The target is the Toprim domain of DNA primase DnaG from Methanococcus maripaludis.

Target sequence: DSIIVVEGRADVLNLLRCGIKNTVAVEGTSVPKSIMELTKKKTTTAFTDGDRGGELILKELLQTCDIDYVARAPY

Starting nanobody, numbered sequentially rather than by an antibody scheme: QLQLQESGPGLVKPSETLSLTCTVSGGSVSRRGQIWGWIRQPPGKGLEWIGHIDSSGNTNYNPSLENRVTISVDTSKNQFSLKLSSVTAADTAVYYCAREVKDIFTGNFFDVRGQGTLVTVSS

The predicted pose of the binder on its target:
């Protein structure tokens, strides 16, 4: 009963190739309310790139959502 | 935007207890997944982790300090605090409060830190 929040659809597809299906993408610069609500209900990992775009999204997720774990991918 | 601010006496006598409070604004000390920590930097030296407290009240302390450290949370004031007992001159440092983040690949890191407050232990 968990989810992984990712930056975009490409990340969803990359994780799917690794067998990870429980992902949801932000797909923008602000976190949708639907994702905020999901994180209140499910154990949540924020999976972001190590670049500046990933850092900005992570800061927004930590500000607005319930995040239990972070996973920062290298660049 | 999350902000952290340290407060407390800047001068503490040897053998007494150093007591600091961190006020959290733009966020909640009780939000699930949040970890609140204290670090310090003695003059001319590197940063030293003191300890942290999570949203469930569980604490972990630096083993070199653990006999003297208490970290606690006051949810009604949106604050967390540090008490360090039996201080000596070696405890003189700039003290920072910080939010700690669990990264499953690299281990925990601090993503937001206060500006720091100098505490001097002196007779």
């Amino acid at each position: 009963d968990s989810i992984i929040v990712v930056e975009g659809r490409a990340d969803v597809l990359n994780l799917l190739r690794c067998g990870i299906k429980n992902t949801v993408a932000v797909e923008g610069t602000s976190v949708p309310k639907s994702i905020m609500e999901l994180t209140k209900k499910k154990t949540t990992t924020a999976f972001t790139d190590g670049d500046r775009g990933g850092e900005l999204i992570l800061k927004e997720l930590l500000q607005t959502c319930d995040i239990d774990y972070v996973a920062r991918a290298p660049y | 935007q999350l902000q952290l601010q340290e407060s407390g006496p800047g001068l503490v006598k040897p053998s007494e207890t150093l007591s600091l409070t961190c006020t959290v604004s733009g966020g909640s000390v009780s939000r699930r997944g949040q970890i609140w920590g204290w670090i310090r930097q003695p003059p001319g030296k590197g940063l030293e982790w003191i300890g942290h407290i999570d949203s469930s009240g569980n604490t972990n302390y630096n083993p070199s300090l653990e006999n003297r450290v208490t970290i606690s949370v006051d949810t009604s004031k949106n604050q967390f605090s540090l008490k360090l007992s039996s201080v000596t001159a070696a405890d003189t440092a700039v003290y920072y409060c910080a939010r700690e983040v669990k990264d499953i690949f690299t281990g925990n890191f601090f993503d937001v830190r206060g500006q720091g407050t100098l505490v001097t232990v002196s007779s």

All structures and binding effects described here were predicted by computation, and none was measured in an experiment.

## Candidate 1: Q34P/F110Y

With Q34P in CDR1 and F110Y in CDR3, the nanobody was predicted to bind more tightly and became the incumbent, the best design so far and the parent of the next candidate. Q34 had grazed target L62, P34 grazed target I67, and neither ring at 110 made a lasting contact. Binder R31 lost its salt bridge to target D66, while binder R32 gained backbone hydrogen bonds to target D66 and I67. Proline may have shaped the loop, but neither mutation can be credited alone.

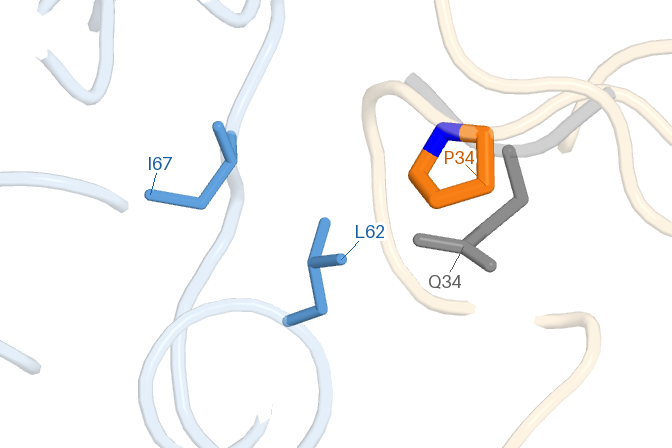
Q34P near target L62 and I67, with the old side chain gray, the new one orange and target residues blue. The close-ups each come from a single predicted structure, whose polar contacts are dashed; some don't hold up in repeat predictions, and the text doesn't count them.

## Candidate 2: R32H/K102M

Computed binding went down with R32H/K102M. In CDR1, R32 had formed salt bridges with target D66 and D68 and hydrogen bonds to the target backbone at T39, K40 and K42. In a shifted pose, the shorter, mostly neutral histidine engaged only target Y69. M102 in CDR3 kept the lysine's contacts, leaving R32H the likelier cause.

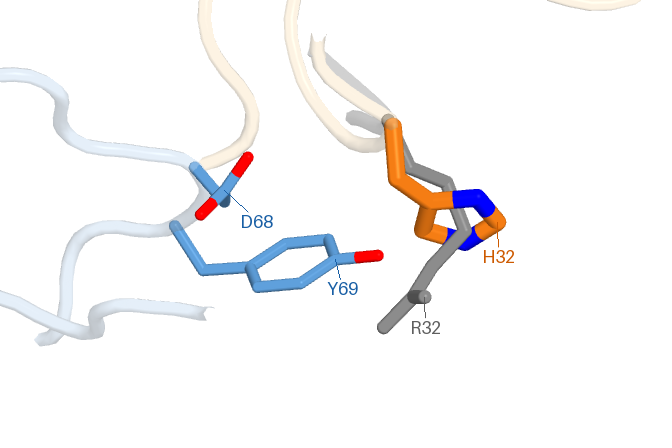
R32H near target D68 and Y69, with the old binder laid onto the new pose.

## Candidate 3: S30R/G33S

The CDR1 pair S30R/G33S brought a large predicted loss, and no reliable complex emerged. S30 had made no persistent contact, and G33 had only brushed target I67 and D68. Those contacts explain little, although glycine may have allowed a backbone shape that serine resisted.

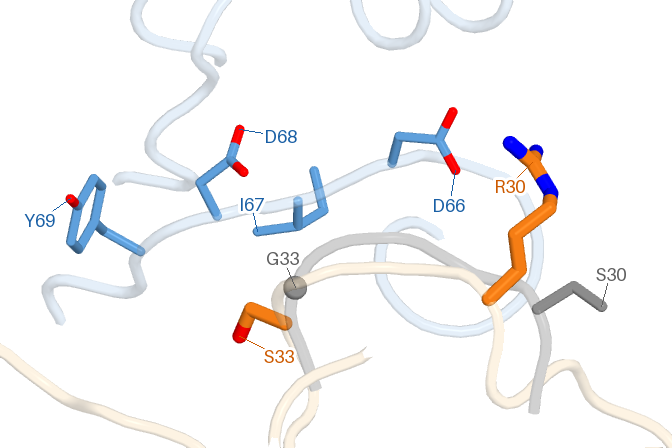
S30R/G33S with target D66, I67, D68 and Y69.

## Candidate 4: R31N/R32Y

R31N/R32Y was expected to give a much weaker binder, and its placement was uncertain. R31 had hydrogen-bonded to the backbone of target Q63 and T64, while R32 had paired with target D66 and D68. Removing both positive charges probably suited this acidic loop poorly.

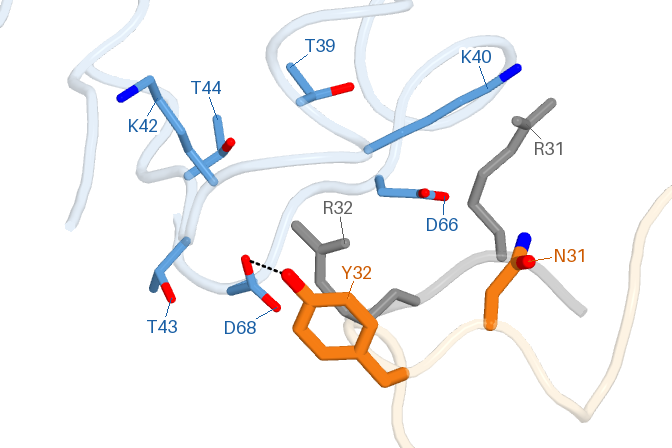
R31N/R32Y with target residues including T39, K40, K42, D66 and D68.

## Candidate 5: P34M

The modelled interface deteriorated with P34M. Methionine traded a glancing contact with target I67 for one with L62, and binder R32 lost hydrogen bonds to target K40 and D66. Proline's rigidity may have helped position the neighbouring arginines.

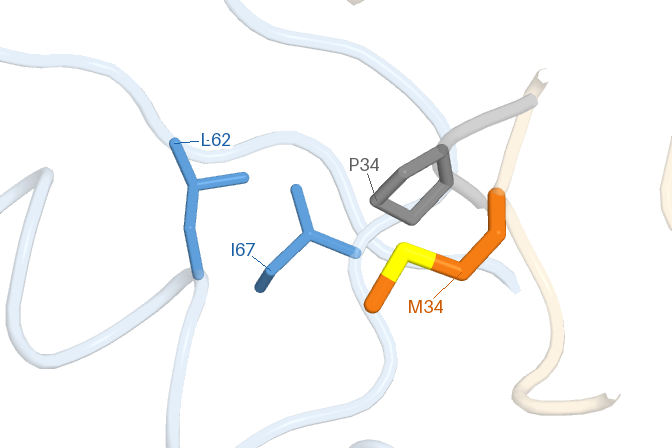
P34M near target L62 and I67.

## Candidate 6: E100L

E100L in CDR3 produced a large predicted gain and was carried forward in the new incumbent. Neither side chain held a steady target contact, so the effect was presumably indirect, perhaps through the way CDR3 packed once the charge was gone.

The pose shifted. Binder L2 gained hydrogen bonds to target Q63, and binder R31 replaced R32 at the backbone of target T39 and formed a salt bridge with target D68. Binder Y110 now lay against the target too.

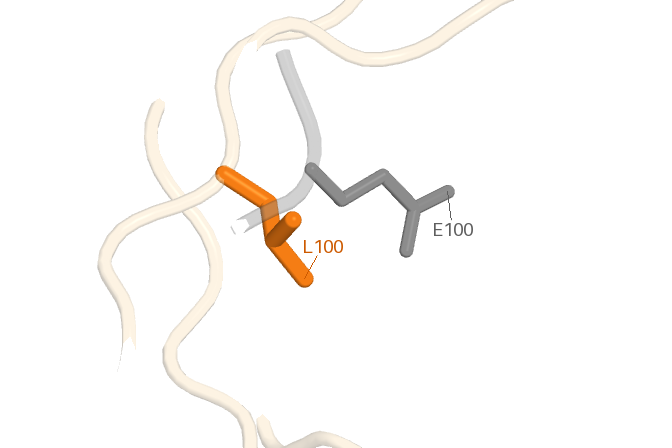
E100L, with no target residue close enough to draw.

## Candidate 7: P34Q/Y110F

P34Q/Y110F restored two starting residues, and computed binding went down sharply, with no dependable pose. In the incumbent, P34 rested on target D68, while Y110 covered target L58, L62 and V70 and hydrogen-bonded to target R72. Phenylalanine lacks the hydroxyl for such a bond. The benefit of L100 apparently depended on P34, Y110 or both.

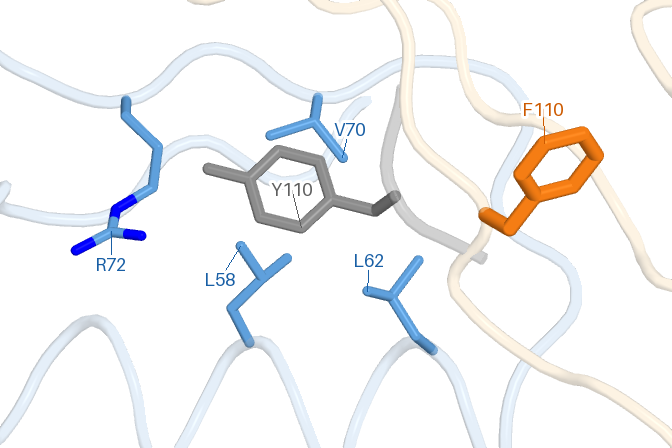
Y110F laid onto the earlier pose, near target L58, L62, V70 and R72.

## Candidate 8: R31L/V101A

The R31L/V101A variant was predicted to bind far more weakly and could not be placed with confidence. Leucine could not reproduce R31's salt bridge to target D68, and alanine offered less surface where V101 had nestled against target L62, I67 and Y69. Either change could have been responsible.

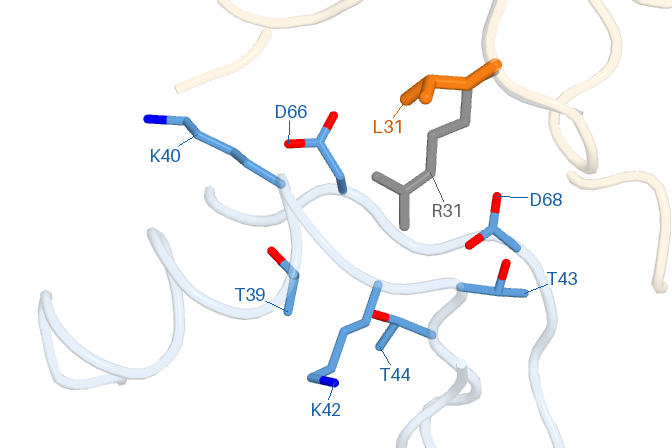
R31L laid onto the earlier pose, with target residues including T39, K42, D66 and D68.

## Candidate 9: P34L/Y110F

A large predicted loss followed P34L/Y110F, again without a trustworthy pose. Like glutamine, leucine removed the proline ring that had sat on target D68, and the hydroxyl facing target R72 was also gone. A hydrophobic residue at 34 was not enough to rescue the F110 design.

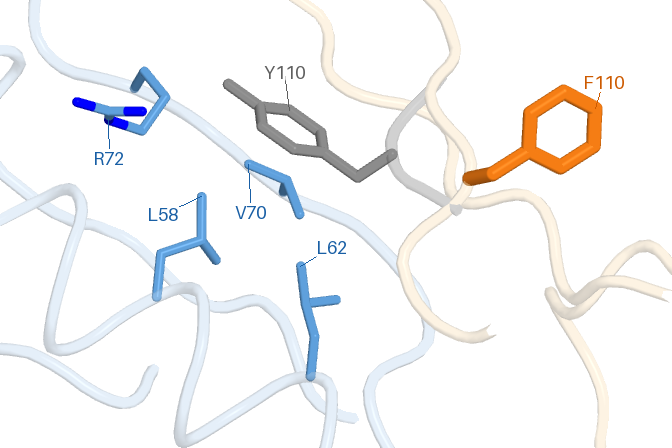
Y110F placed on the earlier pose beside target L58, L62, V70 and R72.

## Candidate 10: G33E

With G33E alone, the nanobody was expected to be a far weaker binder, and no convincing complex was found. The glycine backbone had hydrogen-bonded to target D68. Glutamate probably crowded this close approach while setting one negative charge beside another.

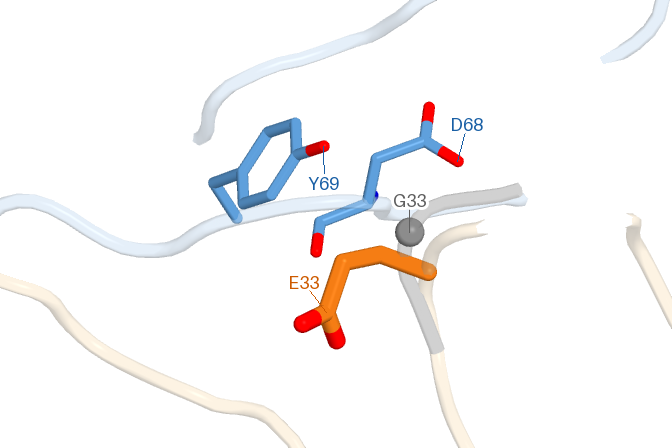
G33E laid onto the earlier pose, near target D68 and Y69.

## Candidate 11: S28G/F105H

S28G in CDR1 and F105H in CDR3 together gave a predicted loss. G28 gained a backbone hydrogen bond to target D66, and H105 kept the packing against target A71 and R72 while bonding to the R72 backbone. However, binder R31 stopped packing against target D68. Extra flexibility or the cost of burying a more polar ring may have outweighed the new bonds.

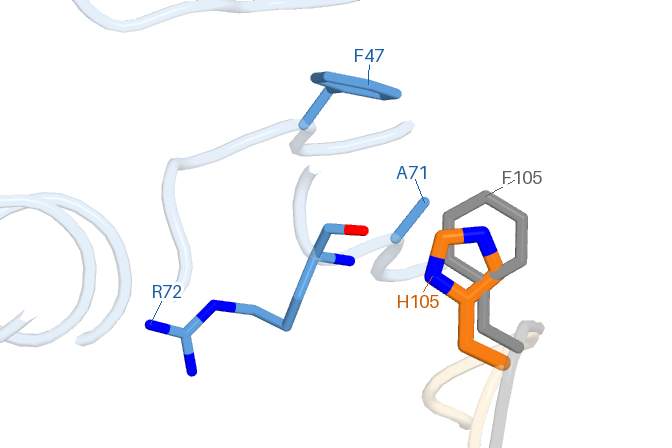
F105H with target F47, A71 and R72.

## Candidate 12: Y110W

After Y110W, the modelled interface deteriorated greatly. Tryptophan kept none of tyrosine's steady contacts with target L58, L62, V70 and R72. The pose moved, and binder L2 lost its hydrogen bonds to target Q63. The larger ring probably did not fit the site.

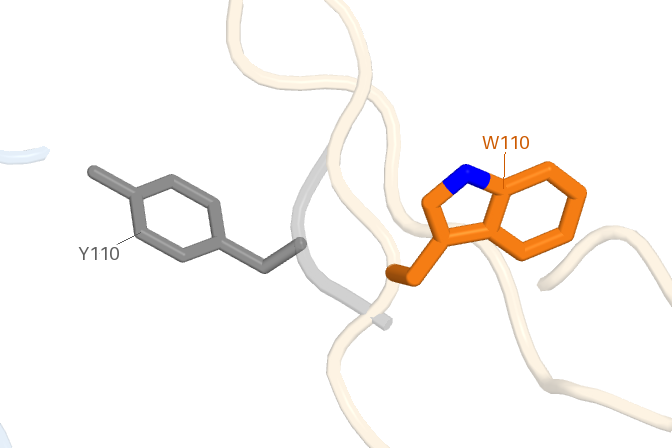
Y110W, with the old binder laid onto the new pose and no target residue close enough to draw.

## Candidate 13: R31L

On its own, R31L sent computed binding steeply down. Arginine had hydrogen-bonded to the target backbone at T39, K42 and D66 and paired with target D68, whereas leucine merely skimmed the target from L62 to D66. This mutation therefore sufficed for a large predicted loss without V101A, most likely because the site called for charge and hydrogen-bond donors.

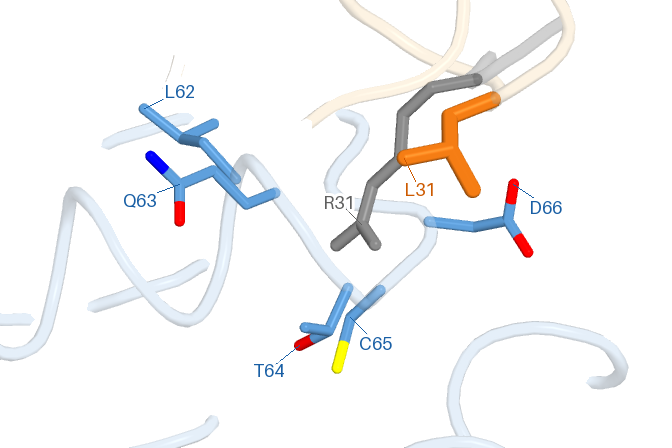
R31L near target L62 to D66, with the old binder laid onto the new pose.

## Candidate 14: V101M/Y110W

V101M/Y110W was predicted to bind more weakly. W110 again found no stable contact, while M101 kept valine's packing against target L62 and I67 and exchanged target Y69 for D68 and V70. The setback was smaller than with Y110W alone, suggesting that methionine partly compensated, but it was never tried alongside Y110.

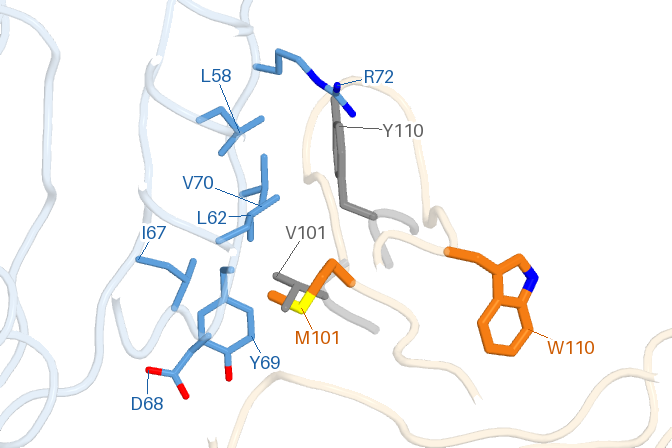
V101M/Y110W with target L58, L62, I67 to V70, and R72.

## Candidate 15: P34L

The single mutation P34L led to a large predicted loss. Proline had packed against target D68, but leucine only brushed I67 and D68, and binder G33 lost its hydrogen bond to D68. Together with P34M, this suggested that backbone restraint mattered more here than hydrophobic bulk.

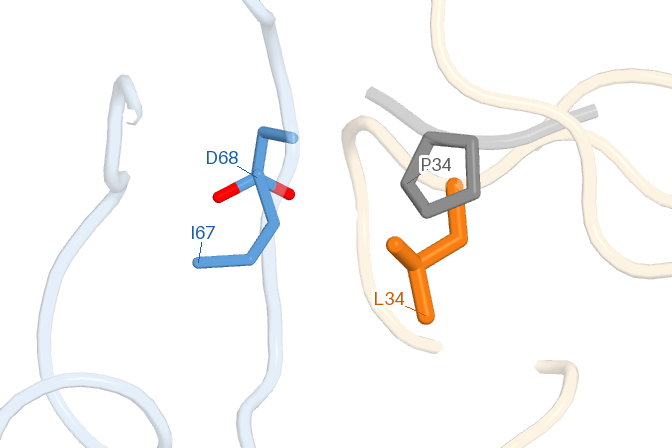
P34L near target I67 and D68.

## Candidate 16: G27F/I104F

A much weaker binder was expected from G27F in CDR1 combined with I104F in CDR3. F27 pressed on target D66, which glycine had hardly reached. F104 kept the backbone bond to target V70 and the packing against Y69, but lost A71. Binder G33 also lost its bond to target D68. Either bulky ring may have disturbed the fit.

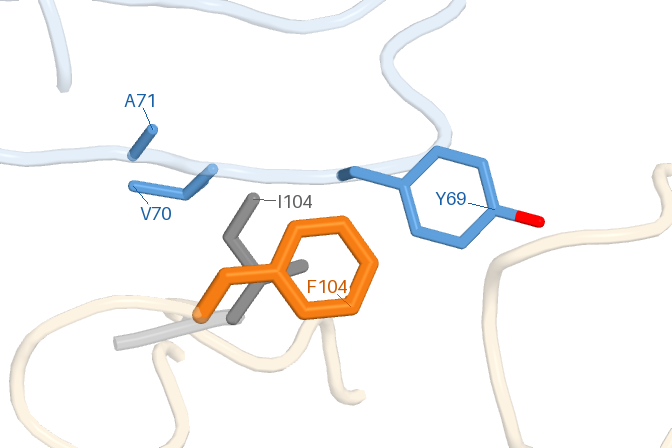
I104F with target Y69, V70 and A71.

## The final design

Candidate 6, carrying Q34P/E100L/F110Y, was the best overall. It was predicted to bind far more tightly than the starting nanobody, with moderate confidence in its modelled interface.

Final sequence: QLQLQESGPGLVKPSETLSLTCTVSGGSVSRRGPIWGWIRQPPGKGLEWIGHIDSSGNTNYNPSLENRVTISVDTSKNQFSLKLSSVTAADTAVYYCARLVKDIFTGNFYDVRGQGTLVTVSS

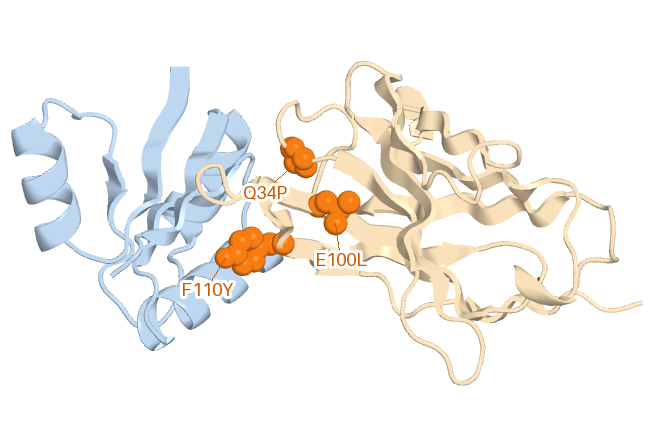
The final complex, with the target pale blue, the binder pale orange and the side chains of Q34P/E100L/F110Y as orange spheres.

## What this target wants from a binder

In CDR1, the predictions favored arginine at 31, reaching the backbone of target T39 and K42 and the acidic D68. Beside it they favored glycine at 33 and proline at 34, which appeared to hold the loop close to D68.

In CDR3, they favored leucine over glutamate at 100, despite its lack of steady contact, and tyrosine at 110 to cover target L58, L62 and V70 and bond to R72. Hydrophobic V101, I104 and F105 supplied further packing, although none was mutated alone. Backbone hydrogen bonds joined binder K102 and I104 to target V70, and binder L2 to target Q63.

The predictions disfavored leucine at 31, an acid at 33, flexible replacements for P34 and tryptophan at 110. Added bulk or extra hydrogen bonds brought no predicted gain in candidates that also disturbed the contacts around target D68.